Target, the HicB family antitoxin of a Moraxella toxin-antitoxin system: MMTYKGYVGEFELDNDDEMFYGKLIGINQLVTFEADNAHDLKQAFYDSVDDYLAFCDEQGIEPDKPFKGSFNVRIDSELHRRAYMASRDSSLNAFVGQAISEKLGRMSVSV

Starting design, an 86-residue minibinder: SLVEKGLIKLLVAIRKYAKKEGISKEILDKAKTQIKKQFYTKSEDEGLEILEKPFGKEVKKGEEALDKNPEKLKEAVKKIIKEAAQ

Computed backbone of the complex, before any changes:
């Protein structure tokens, strides 16, 4: 995955067209980029972010940002109750953040 | 997503038409930019409407509309290129 100005991009090779196509992830809008080869792909990504930001500025719209730390989840109601009760001395937000950190630390996924 | 795949199909069609008809790189780039910008502030449903507009209300499935209506796709591409040339 590629990162630029707080945005994250992912891409695929389209075998039929023999082009790389990508998009910004973690936002609600569709912002895409494309390139003929892997070398130009990073610049295409940078350009798509800059174009999106310039468009938002021109239109007076606040650009959407990914991974702001706020997200919606649905979990088992008993787990929700237990987490709420266990975090009374601090905050549910802090409890969830620590739980995610611990889970990531036990996985091979580097962040 | 359906809107993402539909937009890619449209961009492919625009590039192929421009190459076949000898459309300048300047006009091609403008056409692509104008189309991409329509999606920058749109929801999934709004994006699907943009892709399906040339095919009428009876054809609703973004990418599928583009794949199953080659003549309508060609006409939409011609219109997009014409608007970019103005």
């Amino acid at each position: 995955m590629m990162t630029y100005k707080g945005y994250v991009g992912e891409f695929e090779l389209d075998n039929d067209d023999e082009m790389f196509y990508g998009k910004l992830i973690g936002i609600n809008q569709l912002v895409t980029f494309e390139a003929d080869n892997a070398h130009d792909l990073k610049q295409a990504f940078y350009d798509s972010v800059d174009d999106y930001l310039a468009f938002c500025d021109e239109q007076g719209i606040e650009p959407d940002k990914p991974f702001k730390g706020s997200f919606n989840v649905r979990i088992d109601s008993e787990l929700h109750r237990r987490a709420y009760m266990a975090s009374r001395d601090s905050s549910l937000n802090a409890f969830v953040g620590q739980a995610i950190s611990e889970k990531l630390g036990r996985m091979s996924v580097s962040v | 997503s359906l809107v993402e795949k539909g937009l890619i199909k449209l961009l492919v069609a625009i590039r192929k038409y421009a190459k076949k008809e000898g459309i300048s790189k300047e006009i091609l780039d403008k056409a692509k930019t104008q189309i991409k910008k329509q999606f920058y502030t749109k929801s999934e449903d709004e994006g699907l409407e943009i892709l399906e507009k040339p095919f009428g209300k009876e054809v609703k499935k973004g990418e599928e509309a583009l794949d199953k209506n080659p003549e309508k796709l060609k006409e939409a591409v011609k219109k997009i290129i014409k608007e970019a040339a103005q």

The target's site spanned strands carrying Y21, K23 and E34, a loop around L30, and a helix where acidic D51 and E58 flanked aromatic Y52 and F55. The binder's first helix lay mainly against the strands, while its second reached from target E34 to the target helix. All structures and binding effects described here came from computation rather than experiment.

Each variant was made from the incumbent, the best design so far, and compared with it. Residues belong to the binder unless marked as the target's.

## Variant 1: K32H, K37F

In the second helix, K32 formed a salt bridge with target E34, and K37 rested against target F55. Together, K32H and K37F were predicted to weaken binding. H32 hydrogen-bonded to target E34 and F37 still met target F55, so the cost may have been lost positive charge beside an acidic surface.

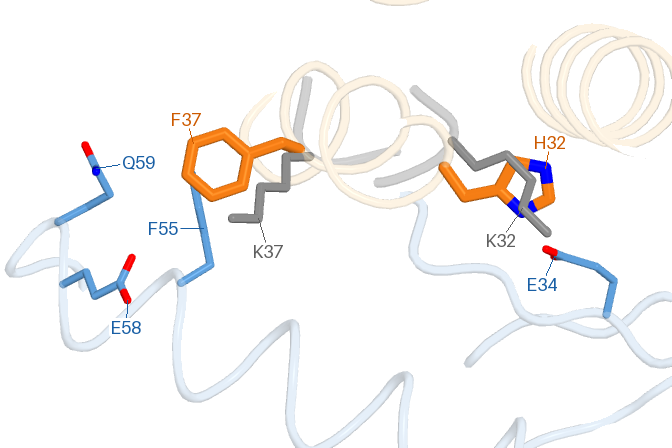
K37F and K32H near target E34, F55 and E58, with old side chains gray, new ones orange and target residues blue. Each close-up shows one of several predicted models, with close polar atoms joined by dashes; the text follows the consensus of the predictions, so the two can differ.

## Variant 2: K37R

K37R alone replaced the lysine lying on target F55. This was a better predicted binder and became the incumbent. R37 kept that contact and bridged to target D51 and E58, while Y40 gained packing and a hydrogen bond with target D51. Arginine's broad charged group probably spanned acids that lysine had not reached.

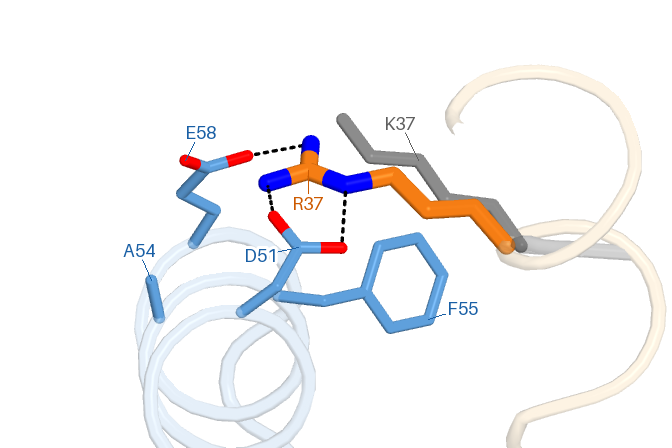
K37R beside target D51, F55 and E58.

## Variant 3: T33F, R37V, F39N

R37V removed the new arginine, while T33F and F39N altered residues that grazed target D51 and target Q29 and L30, respectively. The combination was predicted to be deleterious. F33 settled against target D51 and N39 against target L30, apparently too little to offset losing the arginine's salt bridges and Y40's hold on target D51.

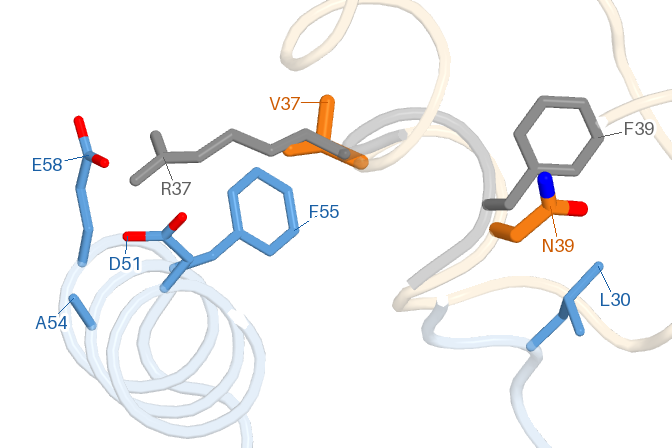
R37V and F39N with target L30, D51, F55 and E58.

## Variant 4: K32L, K42V

K32L replaced a partner of target E34, and K42V a loop residue that brushed target N28 and Q29. Predicted binding stayed about the same, and the incumbent remained. L32 hardly reached target E34 and V42 had no lasting contact, but R15 now paired with that glutamate, perhaps compensating.

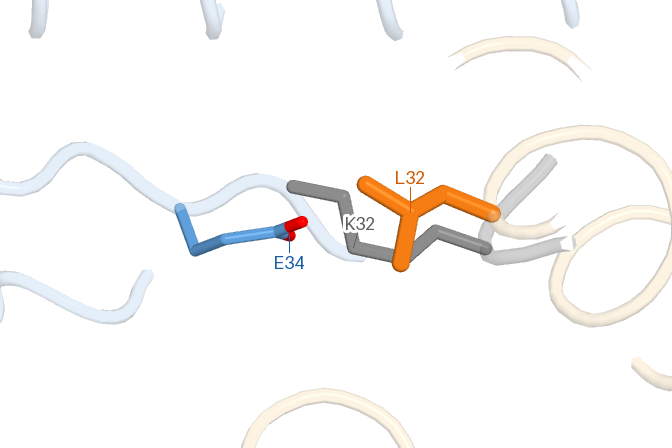
K32L beside target E34.

## Variant 5: R15L, R37K

In the incumbent, R15 of the first helix lay on target M19 and paired with target D36. R15L was combined with R37K, which restored lysine opposite the target helix. By the model, this variant was less likely to bind. Both arginines' salt bridges disappeared, along with Y40's contacts to target D51, so either swap could have contributed.

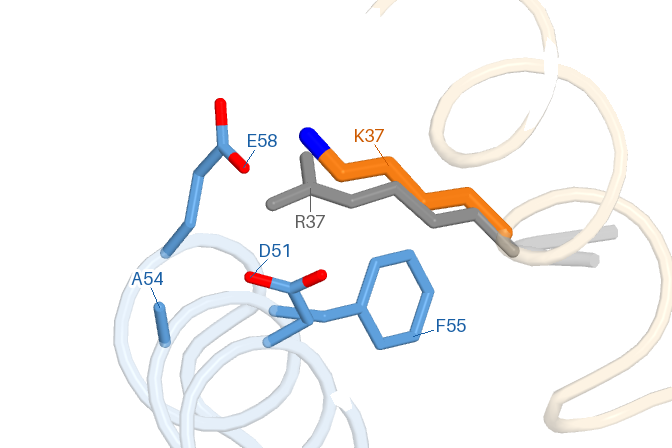
R37K facing target D51, F55 and E58.

## Variant 6: K16Y, F39E, Y40H

Y40H changed a tyrosine nestled among target V31, D51, Y52 and F55. K16Y and F39E changed residues skimming target D17 and the target's L30 loop, respectively. The result was a far poorer predicted binder, with no reliable placement on the target. Shrinking the well-packed ring was a plausible cause, though it was not isolated.

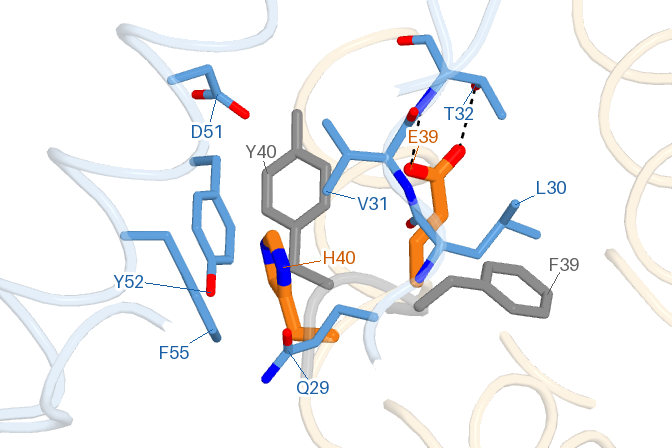
Y40H and F39E among target L30, V31, D51, Y52 and F55.

## Variant 7: R15H, K32F, K36E

K32F and K36E replaced the lysines paired with target E34, and R15H the arginine paired with target D36. These swaps were predicted to weaken binding greatly. No dependable binding arrangement emerged. Stripping positive charge from around target E34 while adding an acid may have turned attraction into repulsion.

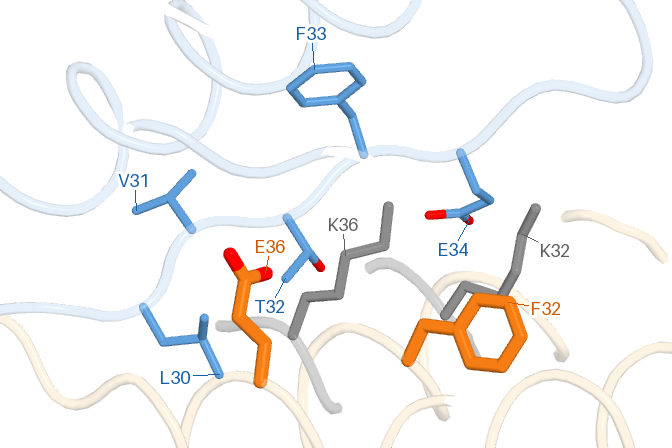
K36E and K32F, overlaid on the incumbent's pose, near target T32, F33 and E34.

## Variant 8: I8N

I8N put a polar side chain where the first helix's isoleucine leaned on target Y21. It was predicted to be neutral, leaving the incumbent in place. N8 still met the ring, suggesting that this contact did not require a hydrophobic residue, although L7 left target L30 and R15 left target M19.

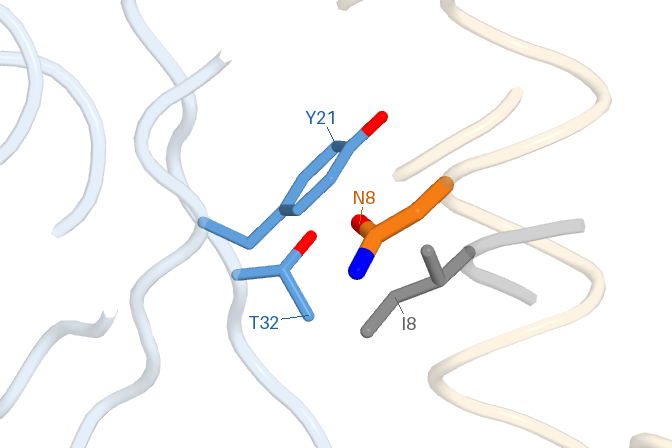
I8N beside target Y21 and T32.

## Variant 9: I8N, K32V

The same I8N swap, at target Y21, was joined by K32V, which replaced a lysine bridging to target E34. The pair was predicted to be beneficial and was carried forward. N8 stayed on target Y21, V32 only grazed target E34, and R15 left target M19 and paired with that acid. Since I8N alone was neutral, valine seemed to tip the balance. Variant 4 had recruited R15 similarly without a gain, however, so the contacts did not fully explain it.

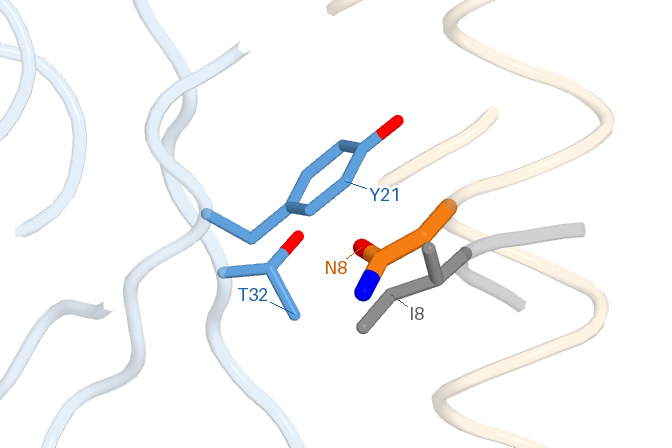
I8N in this variant, with target Y21 and T32.

## Variant 10: E4S, F39I

E4, early in the first helix, lay against target K23 and L30 and formed a salt bridge with the lysine, while F39 brushed target L30. With E4S and F39I, the design was much less likely to bind, by the model. S4, I39 and V3 all contacted target L30, but the hold on target K23 was gone, a likely source of the loss.

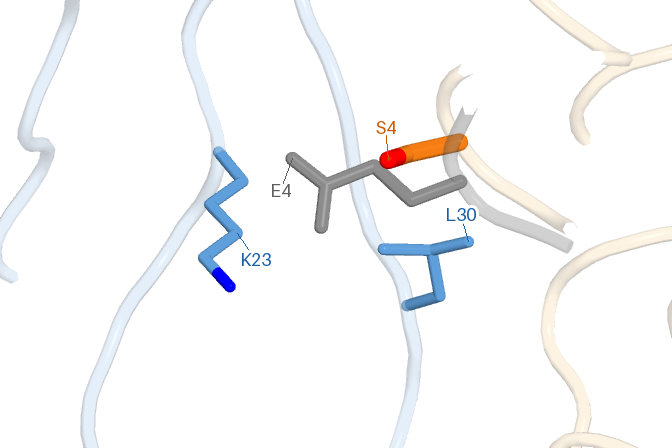
E4S next to target K23 and L30.

## Variant 11: E4W, V12N, T41A

E4W replaced that same partner of target K23. V12N changed a residue resting on target Y21, and T41A a loop residue lightly touching target Q29, F55 and I61. The swaps were predicted to strengthen binding, and all three entered the incumbent.

W4 spread across target E12, Y21, G22, K23 and L30, A41 fitted against target F55, and N12 made only glancing contact. Elsewhere, L7 met target T32, F39 met target L30, and E44 took over the salt bridge to target K23. Tryptophan's broad ring plausibly covered surface that serine could not, but no single swap could be credited.

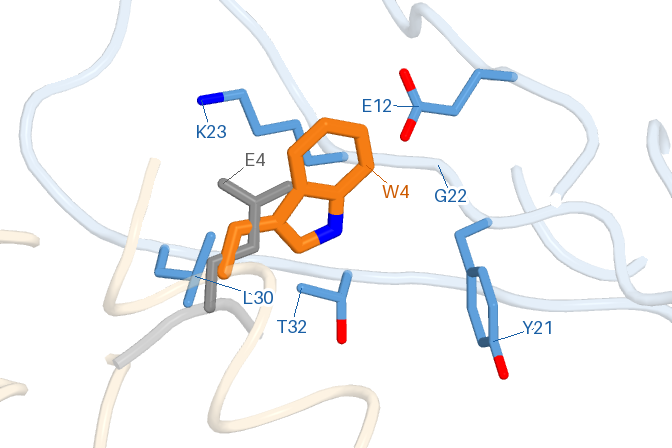
E4W against target E12, Y21, G22, K23 and L30.

## Variant 12: R15P

R15P replaced the arginine now paired with target E34. It was predicted to be strongly deleterious. P15 made no stable contact and the binder shifted, with K36 also losing target E34 and K5 pairing with target D14 and D17. Both the lost charge and proline's tendency to disrupt helices may have mattered.

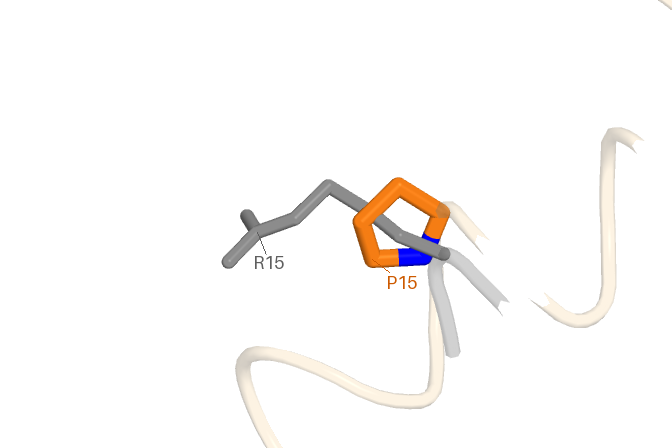
R15P, with the incumbent overlaid on the new pose and no target residue near enough to draw.

## Variant 13: S43N, E44N

E44, in the third helix, paired with target K23, lay on target L30 and shared a backbone hydrogen bond with target N28. S43 skimmed target N28 and Q29. S43N with E44N gave a poorer predicted binder. Neither asparagine held the target, and A41 left target F55, suggesting that the glutamate had helped secure this region.

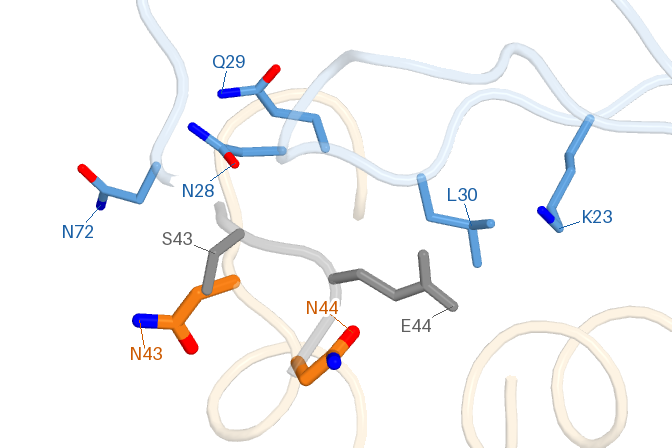
E44N and S43N near target K23, N28, Q29 and L30.

## Variant 14: R37F, K42L, E44R

R37F replaced the partner of target D51 and E58, E44R reversed the charge facing target K23, and K42L altered a marginal contact with the target loop. Predicted binding weakened sharply. F37 kept target F55 and R44 engaged target N28 and Q29, but both positions lost their salt bridges, and Y40 lost its hydrogen bond. Poorer charge matching probably outweighed new bridges from K5 and K9.

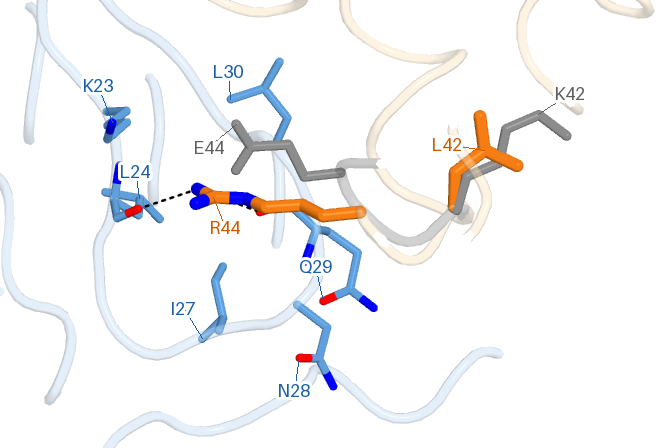
E44R and K42L beside target K23, N28, Q29 and L30.

## Variant 15: A41I, S43Y

A41I and S43Y enlarged loop residues that had, respectively, sat against target F55 and brushed target N28 and Q29. The model rated this variant less likely to bind. I41 retained target F55 and Y43 rested on target N28, so the contacts offered no clear explanation.

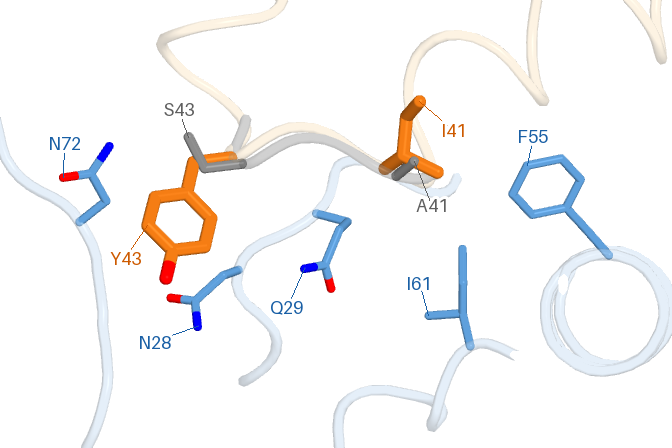
A41I and S43Y near target N28, Q29, F55 and I61.

## Variant 16: R15F

R15F put an aromatic ring in place of the arginine bridging to target E34. It produced a much poorer predicted binder. F15 found no steady partner and the binder shifted, separating A41 from target F55 and E44 from target K23 and N28. Because phenylalanine suits helices better than proline, the missing salt bridge was the likelier common cause here and in variant 12.

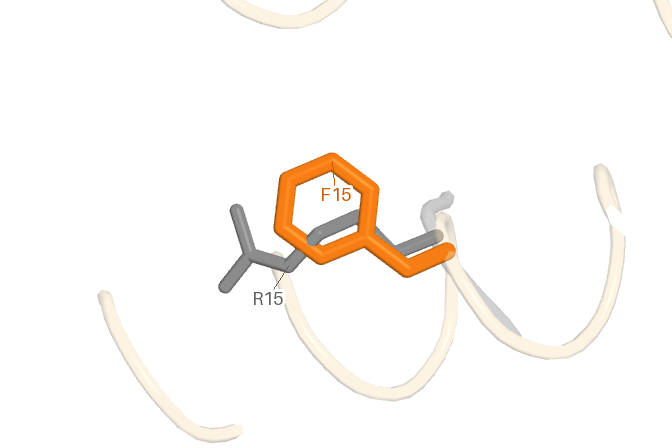
R15F, with the incumbent superimposed on the new pose and no target residue within drawing range.

## The best design and its interface

Variant 11 was the best overall: SLVWKGLNKLLNAIRKYAKKEGISKEILDKAVTQIKRQFYAKSEDEGLEILEKPFGKEVKKGEEALDKNPEKLKEAVKKIIKEAAQ

Carrying E4W, I8N, V12N, K32V, K37R and T41A, it was a far better predicted binder than the start, with a confidently modelled interface.

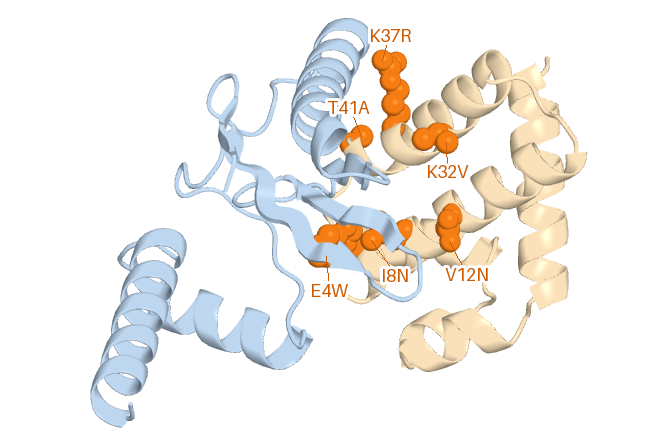
The final complex, with the target pale blue, the binder pale orange and side chains that differ from the start as orange spheres.

The predictions favored matched charges around well-packed aromatic rings. Single swaps gave the clearest support to arginine at 37, spanning target D51 and E58, and arginine at 15, joining K36 at target E34. Combined swaps supported tryptophan at 4 across the target strands, tyrosine at 40 against the target helix, glutamate at 44 facing target K23, and small loop residues at 41 and 43. Position 8 tolerated asparagine, and position 32 needed no charge when R15 reached target E34.

The predictions argued against uncharged residues at 15 or 37, and less directly against an acid at 36, histidine at 40, or leaving target K23 without an acidic partner.